# Substitutions at an antibody interface on a bacterial helix-turn-helix domain

The target is a helix-turn-helix domain-containing protein from bacteria, a fold best known for binding DNA. The binder is an antibody Fv, a heavy-chain variable domain paired with a light-chain one. Residues are numbered sequentially along each chain as shown, not by an antibody numbering scheme.

Target sequence: MDVVHLNQKQLAARWCISEATLERWRSAGIGPKFLKLCGRVLYRQADIEAYEESCLATSTKTVAAQTSAG

Starting design: VH: EVQLQQSGPGLVKPSQTLSLTCAISGDSVSSVGIIWNWIRQSPSRGLEWLGRTYFKYGMQNDYAVSVKSRITINPDTSKNQFSLQLNSVTPEDTAVYYCARLNPIDDDDYDITGIDVWGQGTMVTVSS VL: QAVVTQPASVSGSPGQSITISCTGTSSDDGLMKYVSWYQQHPGKAPKLIIYEVTKRPSGISYRFSGSKSGNTASLTISGLQAEDEANYYCSSDGRTISFGGGTKVTVL

Predicted structure:
């Protein structure tokens, strides 16, 4: 099992946001889960993907089955 | 332009539930990285943060310890609103209530971090 | 128990500079890392004037500046004008938002 970690700069680039935003998100207790390892902040690939998936699921949810119960 | 429009009754009897709604235009209650807050202000207590709703692996809520046992904040993504319920009110809950957007995104060119948008405020009096 | 403290009032004459302090009540790590300042005129909602200790939102006069030394953040208003008479609040912005008690600024 290979665990892939991104540092702050790599995640900021992936999401097209500033590193300052990620720093502010951590201070505010929002954004993806992160690790602190020897003073470094790392993000596990699985936690990043779970965060992205939760955003995608929100954008694609439709309650069509409930509206067609006739 | 982001605007917050509040609605709800201004008079509530003691022991009843205070209910307010904040409608969002120009942004989404589920916007990633944005925090939606309820704050109240009274002469005796000043400005007091009550709680927040925000998106983090789905919608989440956090509440101030002082009101945690009585407060509920409900986001409604279909109506693009978030509401405040405060149970078992007393005259000490009399205050102006504000909904407010806290934008923690620091994008050097375009975004302002901090509480940059406030609702118009709702005066709520708790009295017989 | 206040998380940050402010003086109750500050006054100055037109054209002078005044400074309002906002001091953390503990030296907890990160308490004073993100500090905002708000201006509030009577009957109106607070208005953000400084965020992240020193940054000024678009549309806010350059006469307003923020700084920090140790555990104390400061708001400085230079070239004091009559319309600056208002209440000013600082906040410590973290997982929660902790407001100071407010400072009434009087223009003499």
């Amino acid at each position: 099992m290979d665990v892939v970690h991104l540092n702050q700069k790599q995640l900021a680039a992936r999401w097209c946001i500033s590193e300052a935003t990620l720093e502010r998100w951590r201070s505010a207790g929002i954004g993806p889960k992160f690790l602190k390892l020897c003073g470094r902040v790392l993000y596990r690939q699985a936690d990043i993907e779970a965060y992205e998936e939760s955003c995608l699921a929100t954008s694609t949810k439709t309650v069509a089955a409930q509206t067609s119960a006739g | 332009e982001v605007q917050l429009q509040q609605s709800g009754p201004g008079l509530v009897k003691p022991s009843q539930t205070l209910s307010l709604t904040c409608a969002i235009s120009g942004d989404s209650v589920s916007s990633v990285g944005i925090i939606w807050n309820w704050i109240r202000q009274s002469p005796s207590r000043g400005l007091e943060w009550l709680g927040r709703t925000y998106f983090k692996y789905g919608m989440q809520n956090d509440y101030a310890v002082s009101v945690k046992s009585r407060i509920t904040i409900n986001p409604d993504t279909s109506k693009n609103q978030f509401s405040l319920q405060l149970n078992s009110v007393t005259p000490e809950d009399t205050a102006v209530y504000y909904c407010a957007r806290l934008n923690p995104i620091d994008d050097d060119d375009y975004d302002i971090t901090g509480i940059d948008v406030w609702g118009q405020g709702t005066m709520v009096t708790v009295s017989s | 128990q206040a998380v940050v403290t402010q003086p109750a009032s500050v006054s100055g004459s037109p054209g002078q500079s005044i400074t309002i302090s906002c001091t953390g009540t503990s030296s907890d790590d990160g308490l004073m890392k993100y500090v905002s300042w708000y201006q509030q005129h009577p009957g109106k909602a607070p208005k953000l004037i400084i965020y992240e200790v020193t940054k000024r939102p678009s549309g806010i006069s350059y006469r307003f500046s923020g700084s920090k030394s140790g555990n104390t953040a400061s708001l400085t208003i230079s070239g004091l004008q009559a319309e600056d008479e208002a209440n000013y609040y600082c906040s410590s912005d973290g997982r929660t938002i902790s407001f100071g008690g407010g400072t009434k600024v009087t223009v003499l």

Every structure and every binding outcome below is a computed estimate, and only experiment could confirm it.

## The site

The binder meets two helical stretches of the target, A20 to A28 and D47 to T58, and two loops, I17–S18 and G29–K33. The surface mixes oily and aromatic side chains (W25, I30, Y51) with charged ones (R24, K33) and exposed loop backbone.

In the starting model, heavy-chain Y57 makes the broadest contact. It packs against target P32, K33, A50 and Y51, and its side chain hydrogen-bonds to the backbone of K33 and D47. Heavy-chain I35 and Y54 lie against target I30, while K56 touches I30 and hydrogen-bonds to the backbone of G29. Heavy-chain R52 reaches the backbone of A28, and F55 packs on S54 and C55. Light-chain Y34 covers R24 and S27, and light-chain R95 rests on G29.

Each trial modifies the incumbent, the best design so far, which at first is the starting design.

## 1. Heavy-chain Y57L and D106Y with light-chain R95F

Together, heavy-chain Y57L and D106Y and light-chain R95F are predicted to render the binder far less sticky toward the target, so the incumbent stands. Y57 packs on target P32, K33, A50 and Y51 and hydrogen-bonds to the backbone of K33 and D47; D106 hydrogen-bonds through its own backbone to S18 and T21; R95 packs on G29. The variant's placement is too uncertain to assign new contacts. Leucine has neither the ring nor the hydroxyl of Y57, which may contribute, but the three substitutions cannot be separated.

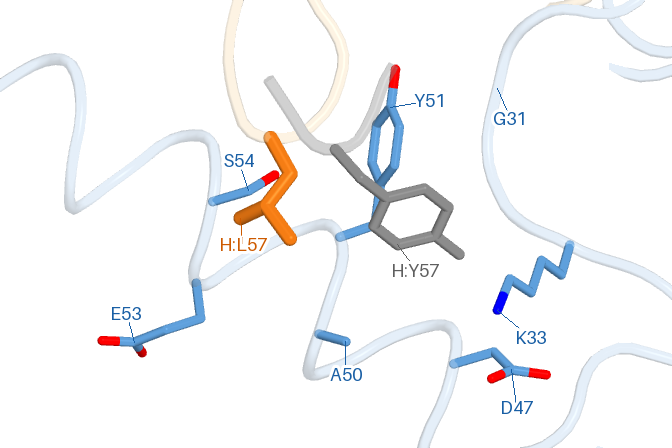
Heavy-chain Y57L laid onto the earlier design's pose, with the old side chain in gray, the new one in orange, and target residues including K33, D47, A50 and Y51 in blue. Each close-up shows one of several predicted models, with close polar atoms joined by dashes; the discussion ignores those that don't recur across predictions.

## 2. Heavy-chain Y57M

With heavy-chain Y57M alone, the predicted affinity of the binder for the target falls sharply, and the incumbent is retained. Tyrosine at this position combines packing on P32, K33, A50 and Y51 with hydrogen bonds to the backbone of K33 and D47. No reliable arrangement emerges for the methionine. It is oily and flexible but has no aromatic ring or hydroxyl, so it probably cannot replace both kinds of contact.

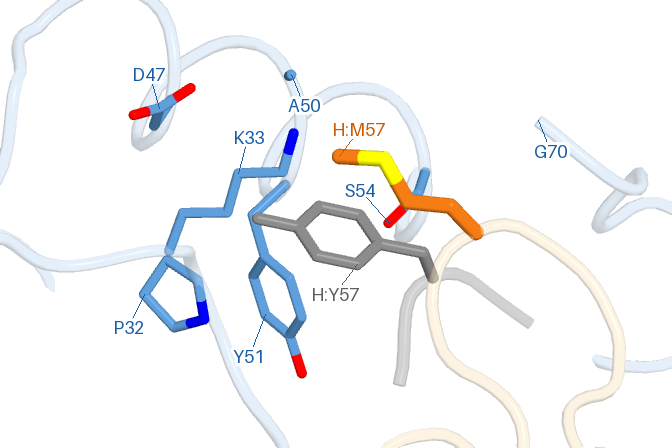
Heavy-chain Y57M beside target residues P32, K33, D47, A50 and Y51.

## 3. Heavy-chain I35S and F55V with light-chain R95P

Heavy-chain I35S and F55V with light-chain R95P vs. the incumbent: far weaker, by prediction, and none is carried forward. In the incumbent, I35 packs on target I30, F55 on S54 and C55, and light-chain R95 on G29. The variant's own contacts cannot be read with confidence. Serine is small and polar, likely a poor partner for the oily I30, though the loss belongs to the set as a whole.

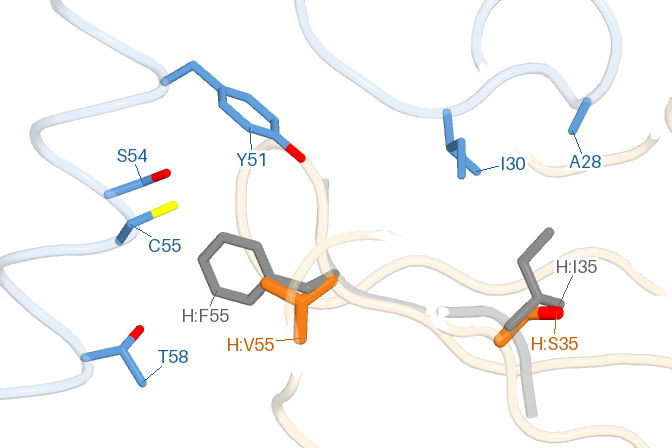
Heavy-chain I35S and F55V laid onto the earlier design's pose, near target residues I30, S54, C55 and T58.

## 4. Heavy-chain Y57S

The heavy-chain Y57S variant, set against the incumbent, is predicted to be a far weaker binder of the target, and tyrosine stays. The position again starts with its packing on P32, K33, A50 and Y51 and its hydrogen bonds to the backbone of K33 and D47. The model does not settle on a position for the serine. Serine keeps a hydroxyl but is much smaller and has no ring, which suggests that a polar group alone is not enough here.

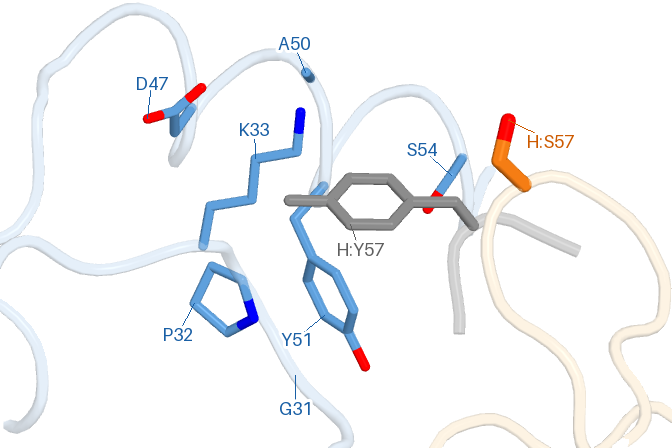
Heavy-chain Y57S beside target residues P32, K33, D47, A50 and Y51.

## 5. Heavy-chain K56Y and G58N with light-chain Y34Q

Heavy-chain K56Y and G58N, combined with light-chain Y34Q, are expected to leave the binder far less sticky toward the target; the incumbent is unchanged. K56 hydrogen-bonds to the backbone of target G29 and packs on I30, G58 only grazes S54, and light-chain Y34 packs on R24 and S27. The replacements have no dependable modelled contacts. Swapping lysine for tyrosine removes a positive charge, and swapping tyrosine for glutamine removes a ring; either could matter, and this trial cannot say which.

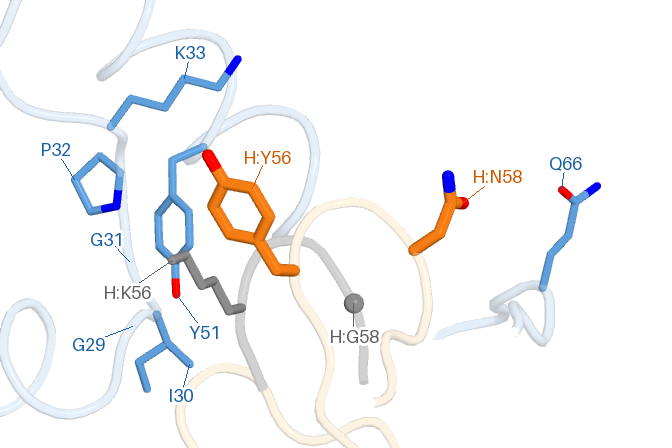
Heavy-chain K56Y and G58N near target residues G29, I30, G31 and Y51.

## 6. Light-chain R95S

With light-chain R95S, the predicted affinity of the binder for the target stays about where it was, and the incumbent keeps its arginine. R95 packs on target G29. In the variant that packing gives way to a hydrogen bond between the backbones of S95 and target S27. One modest contact replaces another, which may be why the long, charged side chain can be spared.

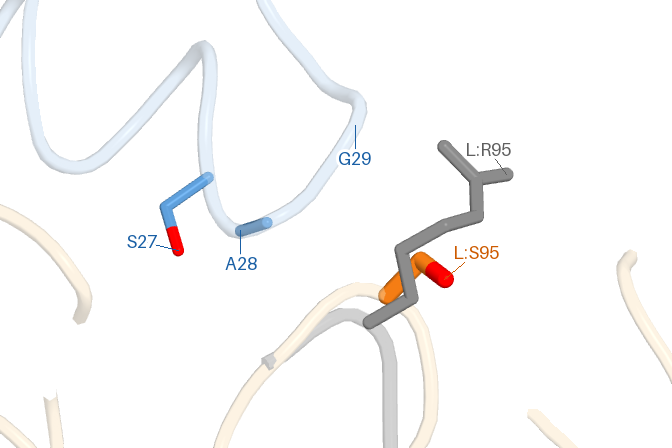
Light-chain R95S beside target residues S27, A28 and G29.

## 7. Heavy-chain I35A

Heavy-chain I35A vs. the incumbent: far weaker, according to the prediction, so isoleucine remains. I35 packs on target I30, whereas A35 makes no lasting contact with the target. Alanine is still nonpolar but much smaller, so the likely problem is lost bulk against I30. The size of the drop is more than this single contact readily explains.

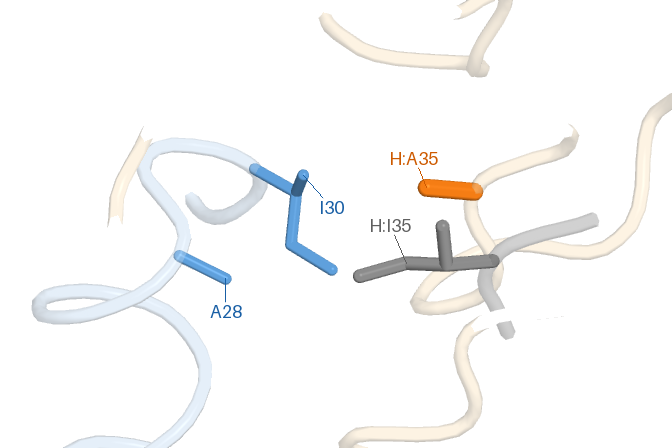
Heavy-chain I35A beside target residues A28 and I30.

## 8. Heavy-chain Y54F

The heavy-chain Y54F variant, set against the incumbent, is predicted to be a roughly equivalent binder of the target, and it is not carried forward. Both Y54 and F54 pack on target I30, and heavy-chain P104 also comes to rest on I30 in the variant. The two side chains differ only by a hydroxyl, so the ring is probably what serves the oily I30.

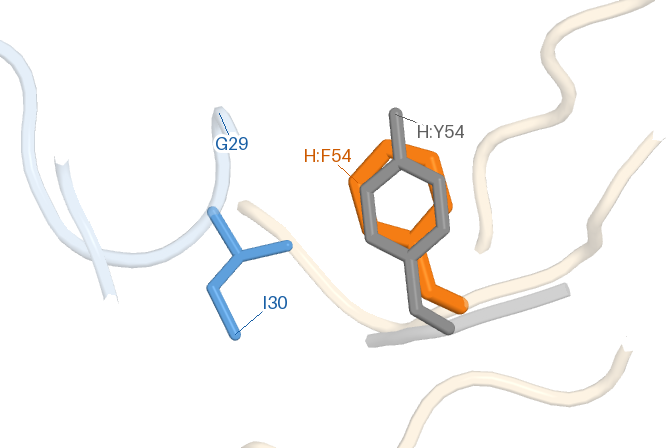
Heavy-chain Y54F beside target residues G29 and I30.

## 9. Heavy-chain R52K and Y57F with light-chain Y34V

Heavy-chain R52K and Y57F, together with light-chain Y34V, are predicted to make the binder far less sticky toward the target, leaving the incumbent in place. R52 hydrogen-bonds to the backbone of A28, Y57 makes its wide contact with P32, K33, A50 and Y51 plus hydrogen bonds to the backbone of K33 and D47, and light-chain Y34 packs on R24 and S27. The variant yields no trustworthy contacts. Phenylalanine keeps the ring of Y57 but not the hydroxyl, a plausible contributor that the other two substitutions obscure.

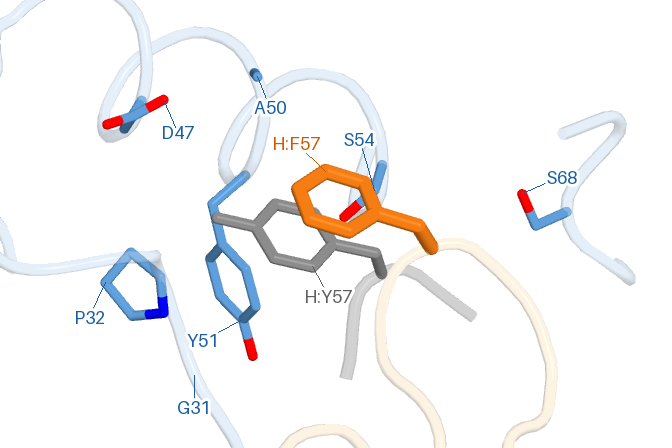
Heavy-chain Y57F beside target residues P32, D47, A50 and Y51.

## 10. Light-chain G94D

With light-chain G94D, the affinity of the binder for the target is expected to hold about level, and glycine stays in the incumbent. G94 lies at the margin of the contact, only skimming target S27 and A28, and D94 does the same. The added negative charge finds no firm partner, which fits the lack of any clear effect.

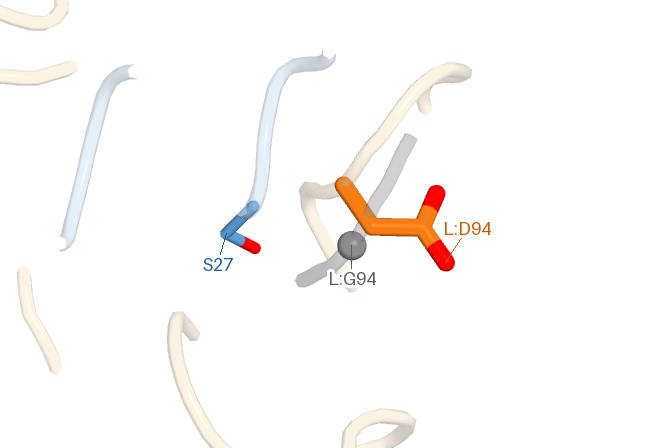
Light-chain G94D beside target residue S27.

## 11. Heavy-chain G33M, K56Y and D107S

Heavy-chain G33M, K56Y and D107S vs. the incumbent: weaker, in the model's estimate, and all three are dropped. M33 gains packing on target W25 and Y51, where G33 has only slight contact with W25 and I30, and P104 gains I30. Against that, Y56 still packs on I30 but no longer hydrogen-bonds to the backbone of G29, and V32 loses Y51. Position 107 has no steady contact either way. The lost hydrogen bond may outweigh the new oily contacts, but the trial does not isolate it.

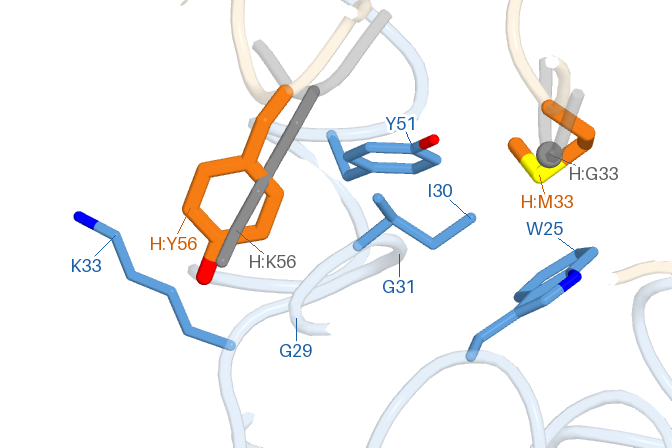
Heavy-chain G33M and K56Y near target residues W25, G29, I30 and Y51.

## 12. Heavy-chain K56L with light-chain D93N and R95H

The variant with heavy-chain K56L and light-chain D93N and R95H, set against the incumbent, is predicted to be a far weaker binder of the target; nothing is carried forward. K56 hydrogen-bonds to the backbone of G29 and packs on I30, light-chain D93 lies loosely near R24 and S27, and R95 packs on G29. The variant's contacts remain unresolved. Leucine cannot make the hydrogen bond of K56, and asparagine lacks the negative charge of D93, so more than one cause is possible.

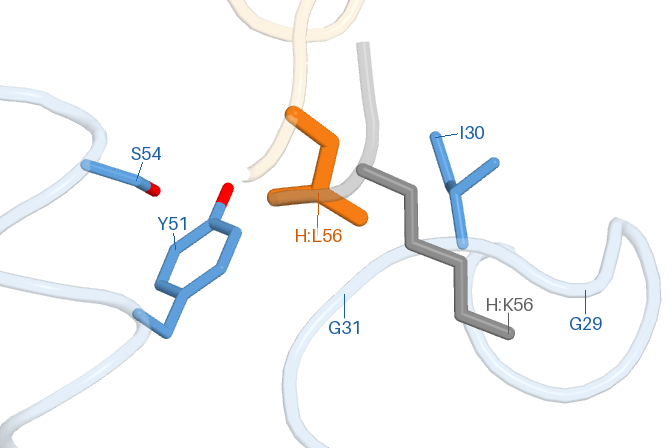
Heavy-chain K56L beside target residues G29, I30, G31 and Y51.

## 13. Heavy-chain K56R

Heavy-chain K56R is predicted to render the binder stickier toward the target, and R56 enters the incumbent. Lysine hydrogen-bonds to the backbone of G29 and packs on I30. Arginine keeps both contacts, extends its hydrogen bonds to the backbone of G31 and P32, and also packs on G29. Both side chains are positively charged, but arginine can form more hydrogen bonds at once, which probably suits this exposed loop backbone.

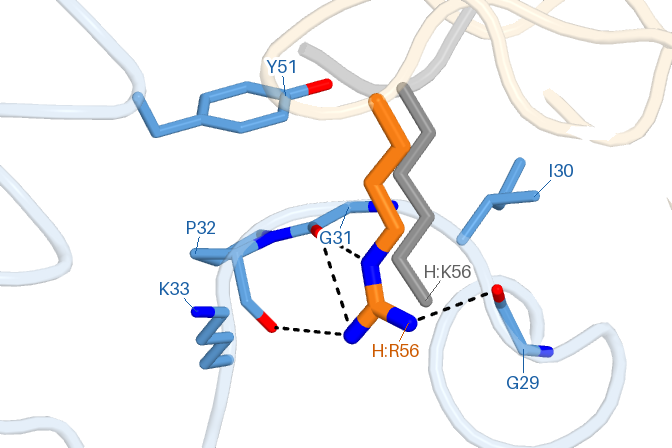
Heavy-chain K56R beside target residues G29, I30, G31 and P32.

## 14. Heavy-chain R56L

With heavy-chain R56L, the predicted affinity of the binder for the target falls, and the incumbent keeps R56. Leucine packs on target I30, G31 and Y51 but gives up the hydrogen bonds to the backbone of G29, G31 and P32. The pose also shifts, and heavy-chain Y57 loses its packing on P32 and K33 and its hydrogen bond to the backbone of K33. Oily contact alone seems a poor exchange for polar contact with this loop.

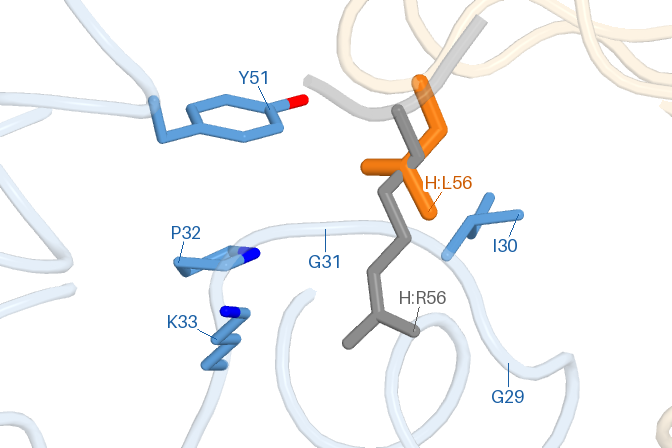
Heavy-chain R56L beside target residues G29, I30, G31, P32 and Y51.

## 15. Heavy-chain V32I and I105W with light-chain R95K

Heavy-chain V32I and I105W with light-chain R95K vs. the incumbent: stronger, by prediction, and all three are carried forward. I105 packs on target W25, while W105 covers both T21 and W25. I32 keeps C55 but loses Y51, and light-chain K95 adds A28 to the contact with G29. As the pose shifts, P104 packs on W25 and D106 gains a backbone hydrogen bond to S18 and packing on A20, while R56 loses its hydrogen bond to P32. Tryptophan's larger aromatic surface may help beside W25, though the gain belongs to the trio.

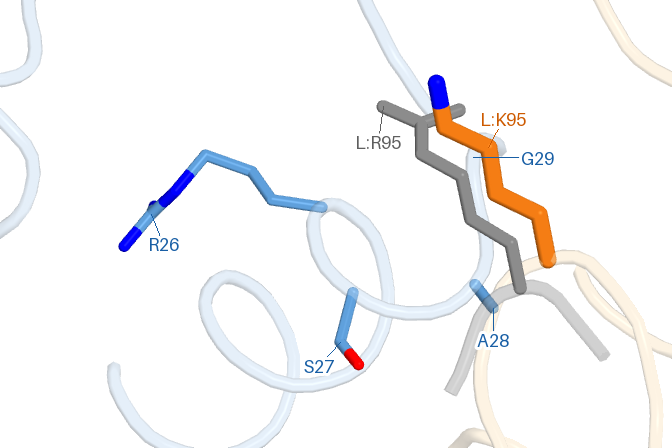
Light-chain R95K beside target residues S27, A28 and G29.

## 16. Heavy-chain I34D, R52E and F55Q

The heavy-chain I34D, R52E and F55Q variant, set against the incumbent, is predicted to be a far weaker binder of the target, and all three are discarded. R52 hydrogen-bonds to the backbone of A28, but E52 is left with only a faint contact there. F55 packs on S54, C55 and T58; Q55 instead hydrogen-bonds to the backbone of S54. Position 34 has no steady contact before or after. The pose shifts, I32 gains Y51, and D107 loses its contacts with I17 and S18. Reversing the charge at position 52 may contribute, but the trial cannot single it out.

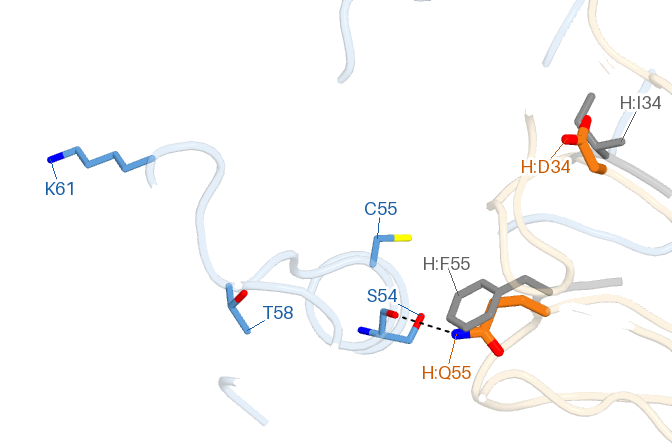
Heavy-chain I34D and F55Q near target residues S54, C55 and T58.

## 17. Heavy-chain P104L

Heavy-chain P104L is predicted to make the binder stickier toward the target, and L104 joins the incumbent. P104 packs on W25 and I30. L104 keeps I30, exchanges the packing on W25 for packing on R24, and gains a hydrogen bond from its own backbone to W25. Light-chain K95 loses its backbone hydrogen bond with S27. Proline's ring restricts backbone hydrogen bonding and leucine does not, a likely source of the gain.

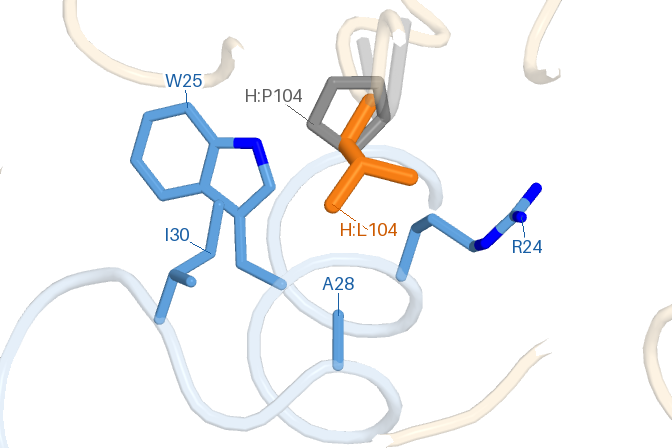
Heavy-chain P104L beside target residues R24, W25 and I30.

## 18. Heavy-chain F55P

With heavy-chain F55P, the predicted affinity of the binder for the target stays about the same, and F55 is kept. Phenylalanine packs on S54 and T58, whereas P55 has only a glancing contact with Y51. The contacts alone would suggest a loss; that none is predicted implies that this aromatic packing adds little.

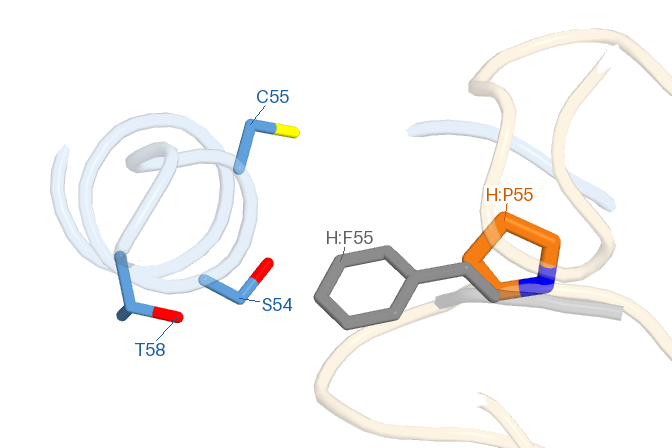
Heavy-chain F55P beside target residues S54, C55 and T58.

## The final design

The last incumbent is the best design overall. It carries heavy-chain V32I, K56R, P104L and I105W and light-chain R95K, and it is predicted to bind far more strongly than the starting design.

Final design: VH: EVQLQQSGPGLVKPSQTLSLTCAISGDSVSSIGIIWNWIRQSPSRGLEWLGRTYFRYGMQNDYAVSVKSRITINPDTSKNQFSLQLNSVTPEDTAVYYCARLNLWDDDDYDITGIDVWGQGTMVTVSS VL: QAVVTQPASVSGSPGQSITISCTGTSSDDGLMKYVSWYQQHPGKAPKLIIYEVTKRPSGISYRFSGSKSGNTASLTISGLQAEDEANYYCSSDGKTISFGGGTKVTVL

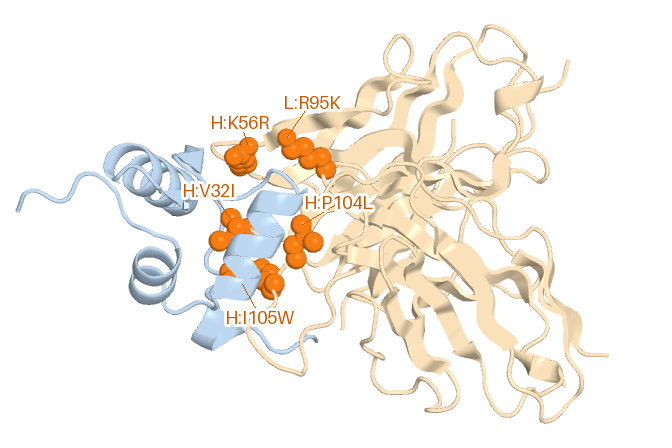
The whole final complex, with the target in pale blue, the binder in pale orange, and the side chains that differ from the start as orange spheres.

## What this target wants from a binder

The predictions favor keeping tyrosine at heavy-chain 57, where it joins the P32–K33 loop to the helix bearing D47, A50 and Y51. Methionine and serine each fail there alone, and leucine and phenylalanine fail in combinations. The position appears to need both ring and hydroxyl, although the case for the hydroxyl is less secure.

Heavy-chain 56 favors a long, positively charged side chain that can hydrogen-bond to the backbone of the G29–P32 loop. Arginine is predicted to surpass lysine, and leucine to fall short of arginine. Tyrosine appears only in losing combinations.

Target I30 calls for oily or aromatic partners. Heavy-chain 35 needs more bulk than alanine provides, while position 54 accepts phenylalanine as readily as tyrosine. Around W25, leucine at heavy-chain 104 is favored over proline; tryptophan at 105 is promising but was tested only alongside V32I and light-chain R95K.

Some positions are more forgiving. Heavy-chain 55 tolerates proline, so its losses with valine or glutamine may owe more to the accompanying substitutions. Light-chain 94 accepts aspartate, and light-chain 95 accepts serine, with lysine there part of a favorable trio.

Heavy-chain R52 and light-chain Y34 and D93 are best left alone for now. In the final model they contact the backbone of A28, the pair R24 and S27, and the charge of R24, respectively, but their replacements were tried only in losing combinations. Above all, the predictions advise against shrinking the side chains at heavy-chain 35 and 57, or trading the charge at 56 for oily bulk.